# Mutations in a minibinder against a Streptomyces ATP-binding protein

The binder covers a mostly helical surface of an ATP-binding protein from Streptomyces, where exposed leucines and a methionine lie among charged side chains. All structures and binding effects described here are computed predictions, and none has been measured.

Target sequence: MHHPPTVEDHQAHPAEALSRPQKATEARDEASVFLACLHPAPPTPTAQNLLLLVSELVTNARRHAGTVTALHLRADRRQIHVTVDDPSPAHPQDRSPDLSDGAGGIGWPMIRRLARTLTIHPQPGGGKSIHATLPR

Starting binder, 70 residues: MSRRERRRERRRALKFFREALKDFGHRERGIRTEDEREDLIFKLKTYINNPEFPEDLREDYERLLRKVER

A model of the two together, with the target as the first chain:
């Protein structure tokens, strides 16, 4: 969804996008559309880090759960927020976002390096959300 | 920025990119779909073009990129 910038005559609301990509390339395409809607445009390093982050998070969700149920992108004045949902359970004793999944070849160290903050939240009815932030 | 701070930043960058290279190598050996291949190519190219990319690792990254593109 591509809209021209609105003239500043309203109370600001965070930019927001919701999608359900099943491939890293699809996630990057959605993130690129989202970035194009931000004003001012984020710096190039921020944009590249978002593309990397959505790629790794979607790859992670596919490896752990076989599917992605949601990719949510939101920006406020200070941060870009990325949430990836998948149906695999979050369990306090499974693994933290800081643990490497080296046996599975998952890029968790990259996710941890890219994200300013990284948290895992269980979802009502099962599944989990992984929430990451980047500086805007 | 002090000389000490620049050296610490260089060391952190080198460590990060070296660890990333190992992970990318593991991913290359596990590629099963064209989407995974395209994604790894994207990441390798993006890392090589990062302003903080350590030149010491350029040849290793480019070698892996050529392998993935083949």
């Amino acid at each position: 969804m591509h809209h021209p910038p609105t003239v500043e005559d309203h109370q600001a609301h965070p930019a927001e996008a919701l999608s359900r990509p099943q491939k890293a390339t699809e996630a990057r395409d959605e993130a690129s559309v989202f970035l194009a809607c931000l004003h001012p445009a984020p710096p190039t390093p921020t944009a590249q880090n978002l593309l990397l982050l959505v790629s790794e998070l979607v790859t992670n969700a596919r490896r752990h759960a076989g599917t992605v149920t949601a990719l949510h992108l939101r920006a406020d004045r200070r941060q870009i927020h990325v949430t990836v949902d998948d149906p695999s359970p979050a369990h306090p004793q499974d693994r933290s976002p800081d643990l490497s999944d080296g046996a599975g070849g998952i890029g968790w160290p990259m996710i941890r390096r890219l994200a300013r903050t990284l948290t895992i939240h269980p979802q009502p009815g099962g599944g989990k959300s992984i929430h990451a932030t980047l500086p805007r | 920025m002090s000389r000490r701070e620049r050296r610490r930043e260089r060391r952190r960058a080198l460590k990060f990119f070296r660890e990333a290279l190992k992970d990318f190598g593991h991913r290359e050996r596990g590629i099963r779909t064209e989407d995974e291949r395209e994604d790894l190519i994207f990441k390798l190219k993006t890392y090589i073009n990062n302003p903080e990319f350590p030149e010491d690792l350029r040849e290793d990254y480019e070698r892996l990129l050529r392998k993935v593109e083949r």

The binder's second helix lays F42, T46 and Y47 around target L52, while its D39 and K43 form salt bridges with target R28 and E56. From the first helix, F16 rests against target R113, D23 and F24 meet target M110, and R27 pairs with target E56. Each design below is made from the best one so far, the baseline, and compared with it.

1. E52→D shortens an acidic side chain in a binder loop, where the glutamate only grazes target R113. Predicted affinity is essentially flat, and the starting binder remains the baseline. The aspartate does form a salt bridge with R113, but an exposed ion pair may gain little more than it costs in lost hydration.

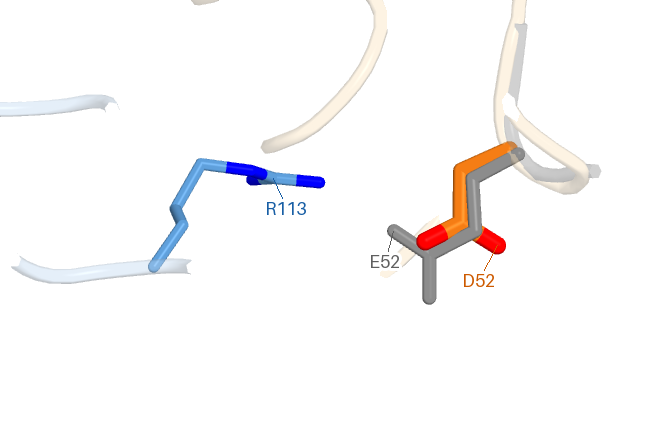
E52→D beside target R113, with the old binder laid onto the new pose, the old side chain in gray, the new one in orange and the target residue in blue. Here and below, any dashes link polar atoms that lie close in one sampled model; the description keeps to bonds found in a majority of the models.

2. R27→Y puts an aromatic ring in place of the first-helix arginine that pairs with target E56. When this is modeled, the complex is strongly destabilized, so R27 stays. The tyrosine finds no lasting partner and the binder shifts: its F16 leaves target R113 and its R12 comes near that like charge, while its E19 and D23 pick up target I106 and R63. The cost may lie in this rearrangement as much as in the missing salt bridge.

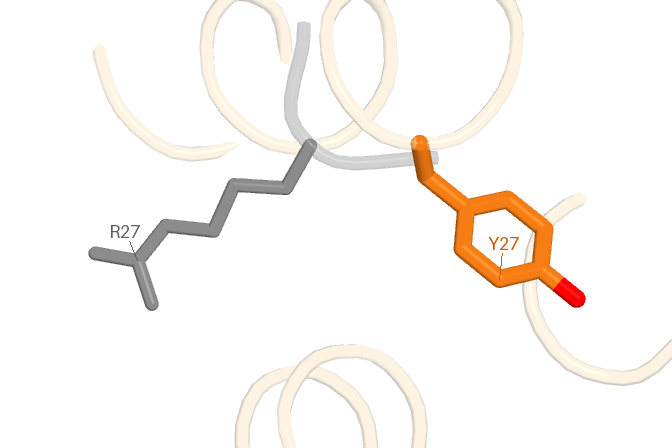
R27→Y, with the old binder laid onto the new pose and no target residue near enough to draw.

3. D35→E lengthens a second-helix aspartate that lies against target K23 and T25 and hydrogen-bonds to T25. In the model, binding moves neither up nor down to any real extent, and the mutation is not kept. The glutamate preserves those contacts and adds a hydrogen bond to the T25 backbone. Elsewhere, binder Y47 gains a hydrogen bond to target E56 while binder D39 and K43 lose some packing, so the changes plausibly cancel.

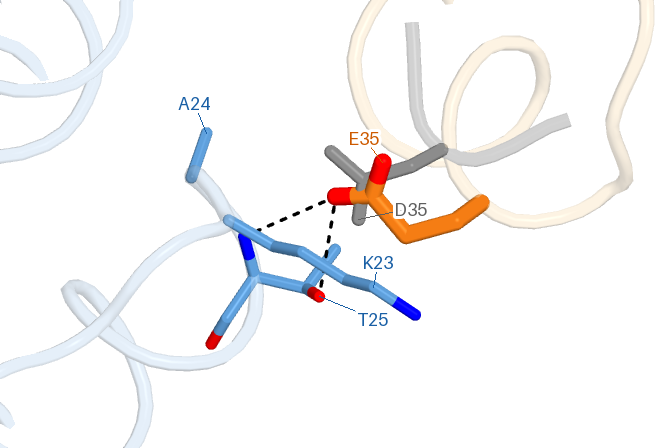
D35→E with target K23, A24 and T25.

4. D39→W places a bulky indole on the second helix, where the aspartate touches target A24 and pairs with target R28. The prediction is strongly unfavorable, and D39 is retained. No reliable pose emerges, so the tryptophan's contacts cannot be described. Losing the charge that complements R28, adding too much bulk, or both could be responsible.

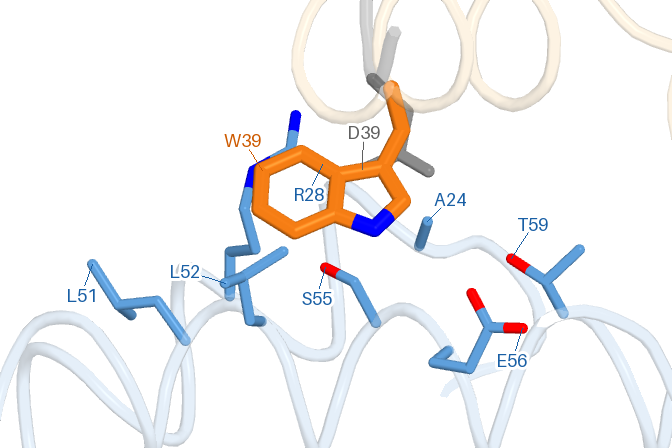
D39→W with target residues including A24, R28, L52 and E56.

5. N50→Q adds a methylene to a binder loop residue that has no consistent contact with the target. This appears to boost predicted binding greatly, and the design becomes the baseline. Q50 now lies against target M110, suggesting that the extra length lets it cover nonpolar surface the asparagine could not reach. Other adjustments may contribute: binder F17 also meets M110, binder D35 pairs with target K23, and binder Y47 hydrogen-bonds to target E56. The gain comes despite the loss of binder R27's salt bridge, D35's hydrogen bond to target T25 and D39's contact with target A24.

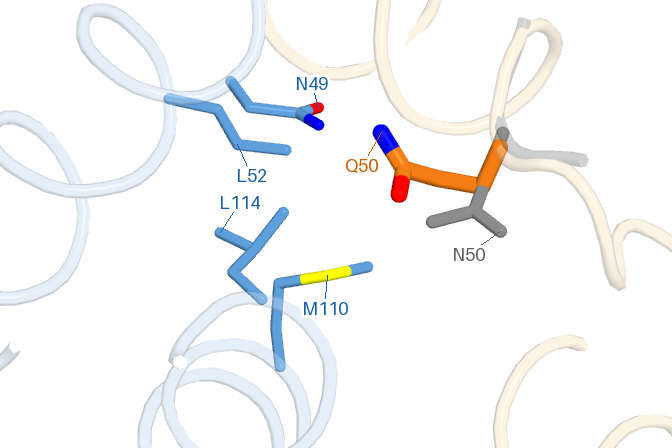
N50→Q with target N49, L52, M110 and L114, the old binder laid onto the new pose.

6. E52→D is now made alongside Q50, in a binder whose E52 already forms a salt bridge with target R113. With this mutation, the binder is expected to grip about as tightly as the baseline, which stays in place. The aspartate keeps the bridge, so either length of acid seems to serve. Elsewhere, binder F17 slips off target M110 and binder R27 approaches the like-charged target R63.

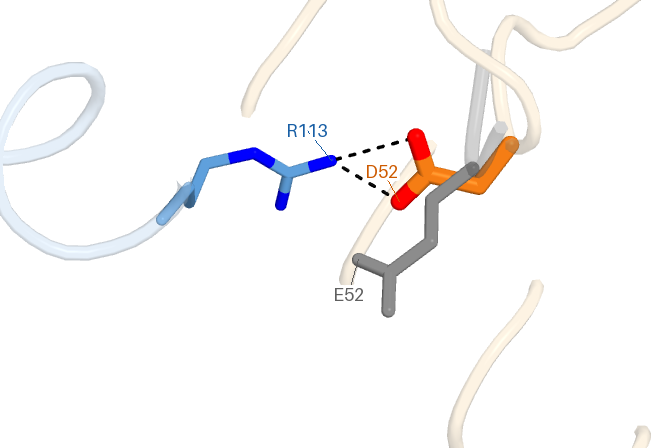
E52→D with target R113.

7. A20→V enlarges a first-helix alanine that sits against target I106. Predicted affinity goes down, and the alanine stays. Valine still touches I106, but binder F16 loses its own contact with that residue. The branched side chain may crowd its neighbor, and valine is also less comfortable than alanine in a helix.

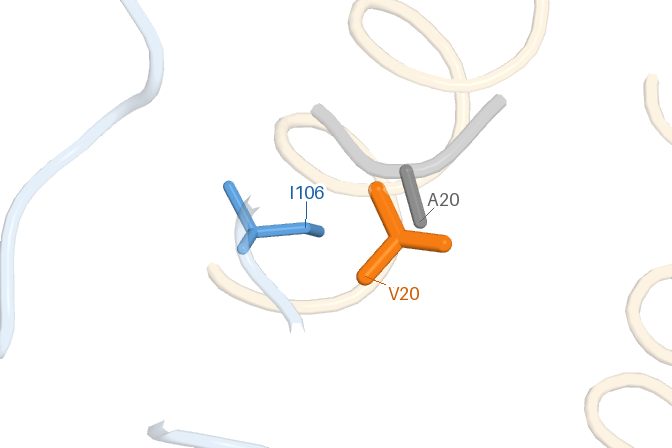
A20→V with target I106.

8. D35→E is made on the Q50 baseline, where the aspartate pairs with target K23. The modeled complex is essentially unaffected, and D35 remains. The glutamate holds the salt bridge, rests against K23 and T25, and hydrogen-bonds to T25, while binder Q50 bonds to target N49. These gains may be offset as binder F16 leaves target I106 and binder K43 loses its hydrogen bond to target T59.

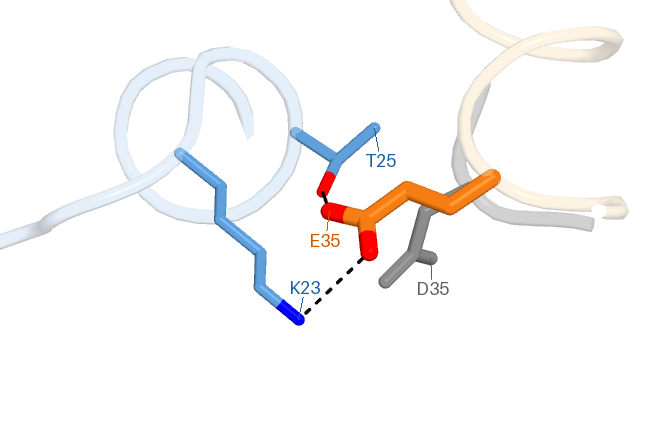
D35→E with target K23 and T25.

9. A20→F replaces the small side chain facing target I106 with an aromatic ring. Computed binding moves sharply downward from the baseline, and the mutation is dropped. The phenylalanine makes no stable contact with the target, binder D23 comes away from I106, and binder D35 trades its salt bridge for a hydrogen bond to target T25. Together with the valine result, this suggests that position 20 has little room to spare.

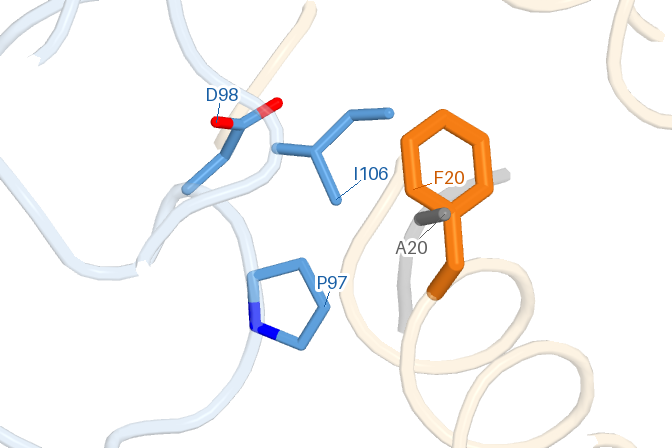
A20→F with target P97, D98 and I106.

10. A13→E introduces an acid on the first helix, where the alanine only brushes target R113. It has no appreciable predicted effect and is not carried forward. The glutamate forms a salt bridge with R113, while binder F17 loses touch with target M110. That trade may be even, particularly as R113 already has a partner in binder E52.

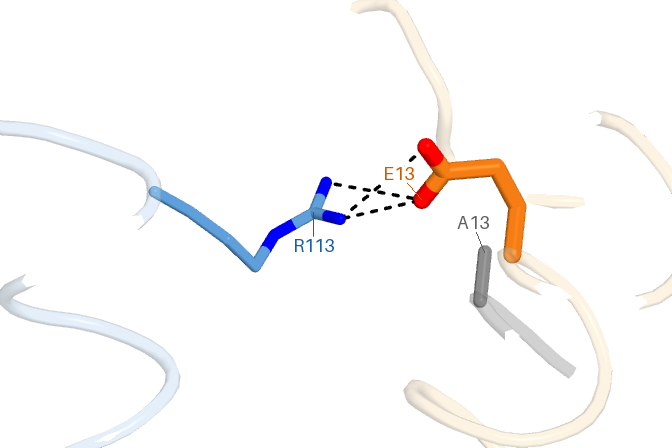
A13→E with target R113.

11. R12→A removes a positive charge from the first helix, at a position in marginal contact with target R113. The mutation appears neutral in the prediction, and the baseline is unchanged. The alanine has no persistent target contact. Any repulsion between the two arginines is probably too weak in this pose for its removal to matter.

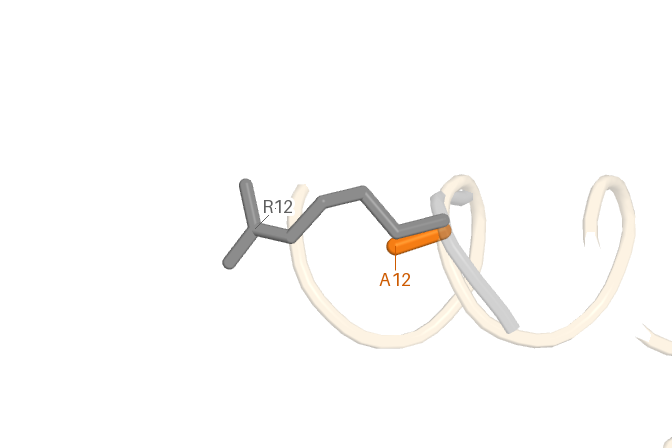
R12→A, with no target residue near enough to draw.

12. D23→N neutralizes a first-helix aspartate that, in this baseline, lies against target A103 and I106. The binder is expected to hold the target about as firmly as before, so D23 stays. The asparagine keeps the I106 contact and hydrogen-bonds to the backbone of A103. The charge seems dispensable beside this target loop when size and shape are preserved.

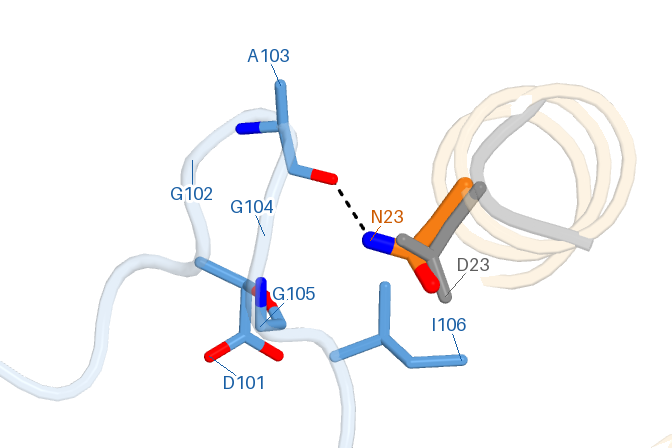
D23→N with the target loop from D101 to I106.

13. F42→H puts a smaller, more polar ring on the second helix, where phenylalanine nestles against target R28, L51 and L52. Predicted affinity is far down, and F42 is retained. Histidine still meets R28 and L52 but no longer reaches L51. The leucines and the aliphatic stem of the arginine probably need a full hydrophobic ring, and burying histidine's nitrogens there would carry a cost.

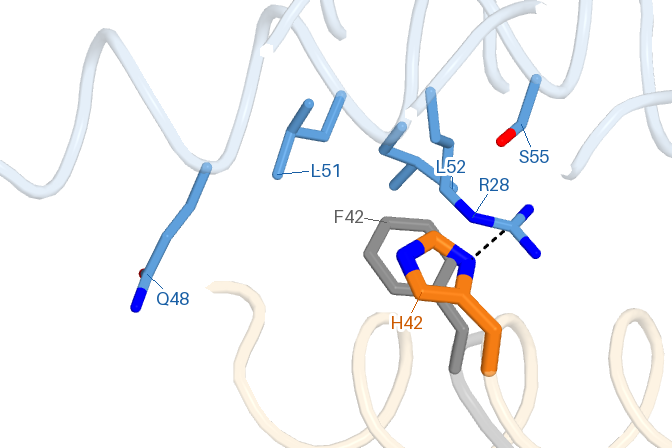
F42→H with target R28, Q48, L51, L52 and S55.

14. R12→Q exchanges the binder arginine that skims target R113 for a neutral, polar side chain. When it is modeled, the complex is about as stable as the baseline, which is kept. Glutamine likewise makes only glancing contact with R113. As with alanine, the result suggests that position 12 contributes little to the interface.

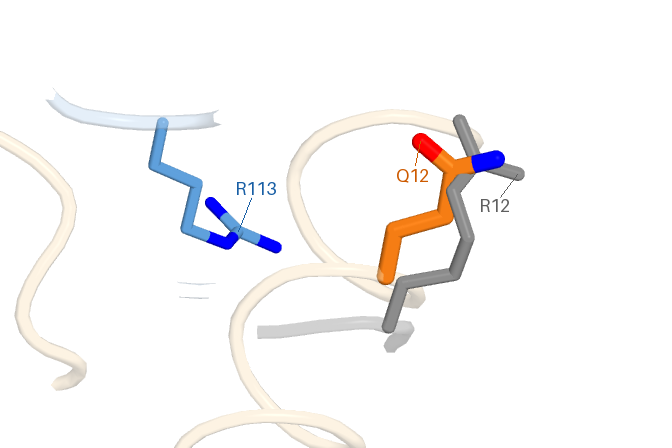
R12→Q with target R113.

15. F16→W enlarges a first-helix ring that lies across target I106, P109, M110 and R113. According to the model, binding moves downward, and the mutation is not adopted. Tryptophan keeps I106, P109 and M110 but loses R113. Binder F17 also comes off M110, and binder R27 nears target R63. The larger ring may fit this surface less well and disturb the packing next to it.

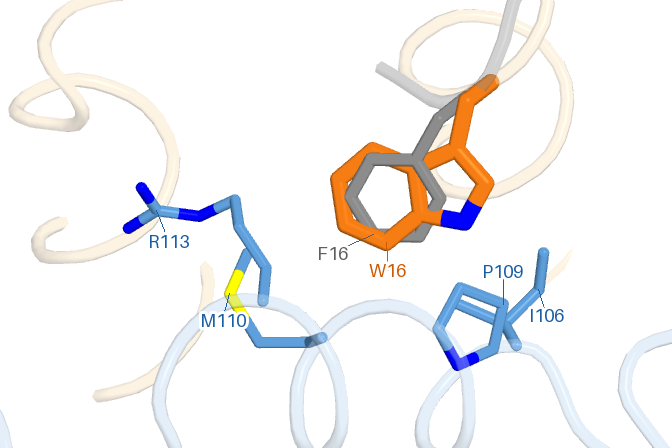
F16→W with target I106, P109, M110 and R113.

16. F16→E replaces the same ring, with its contacts to target I106, P109, M110 and R113, by an acid. The prediction is favorable, and this design, carrying N50→Q + F16→E, becomes the baseline. E16 touches P109 and forms salt bridges with both target R112 and R113. Binder F17, K43 and Y47 gain packing against target R113, S55 and E56, respectively, although binder A20 leaves I106. Complementing the adjacent arginines seems to be worth more here than aromatic bulk, perhaps because binder F17 still covers M110.

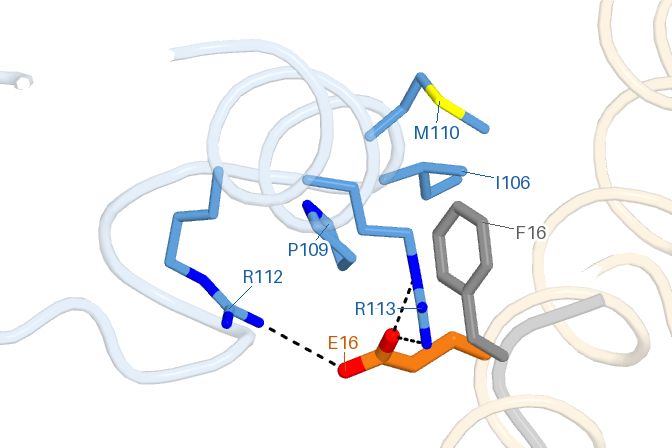
F16→E with target I106, P109, M110, R112 and R113.

17. D23→Y sets a large aromatic side chain where the binder's aspartate touches target I106. This appears to compromise predicted binding severely, and D23 stays. The tyrosine leans on target E56 and hydrogen-bonds to it, and the binder shifts. Its D35 and D39 gain hydrogen bonds, but its E16 loses target P109 and R112, and its F17 loses target M110. Since asparagine was tolerated here, the likely trouble is bulk that displaces the first helix.

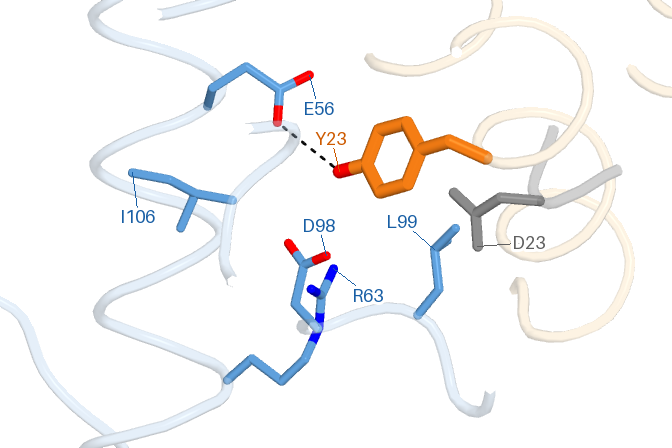
D23→Y with target E56, R63, D98, L99 and I106.

18. F24→L trims a first-helix residue that has no regular target contact in the current baseline. The binder is expected to grip more loosely, so F24 is kept. Leucine makes no regular contact either, and direct interactions at this position do not explain the loss. Binder D23, Y47 and Q50 lose packing against target I106, E56 and M110, respectively, despite new contacts such as a salt bridge from binder R27 to E56. The phenylalanine may help hold the binder's helices in place.

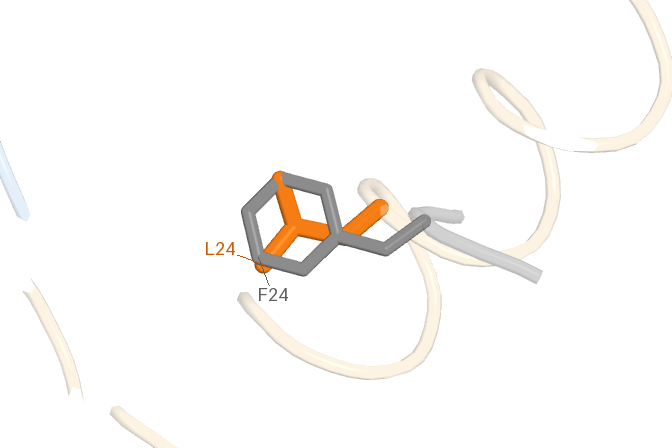
F24→L, with no target residue near enough to draw.

The best design overall carries N50→Q + F16→E. It is predicted to bind far better than the starting binder, and its interface is modeled with confidence.

Final binder: MSRRERRRERRRALKEFREALKDFGHRERGIRTEDEREDLIFKLKTYINQPEFPEDLREDYERLLRKVER

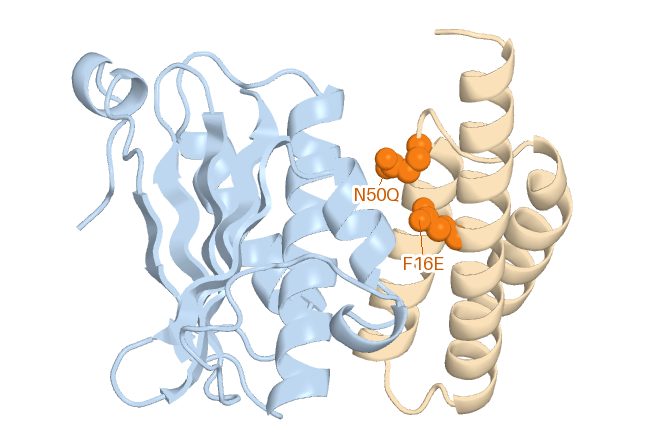
The whole final complex, with the target in pale blue, the binder in pale orange and the side chains from N50→Q + F16→E as orange spheres.

For this target, the predictions favor a nonpolar center with matched charges around it. On the second helix, binder F42, T46 and Y47 cover target L52, and position 42 does much better with a hydrophobic ring that also reaches target L51. Target M110 is covered by binder F17, Y47 and Q50, with glutamine's reach preferred over asparagine's at position 50. Around that center, an acid at binder position 16 engages target R112 and R113. Binder D35, D39, K43 and E52 pair with target K23, R28, E56 and R113, respectively, and either acid serves at 35 and 52. The roles of F17, K43, T46 and Y47 rest on modeled contacts alone, since none is mutated.

The predictions also favor keeping the binder small at position 20, compact and polar at 23, and aromatic at 24, even though that ring has no steady hold on the target. They argue against the large aromatics tried at 16, 20, 23, 27 and 39, and against histidine at 42. Removing the charge at 12 or adding peripheral polar contacts at 13 or 35 brings no clear predicted gain, so a new contact is best judged by what happens to the rest of the interface.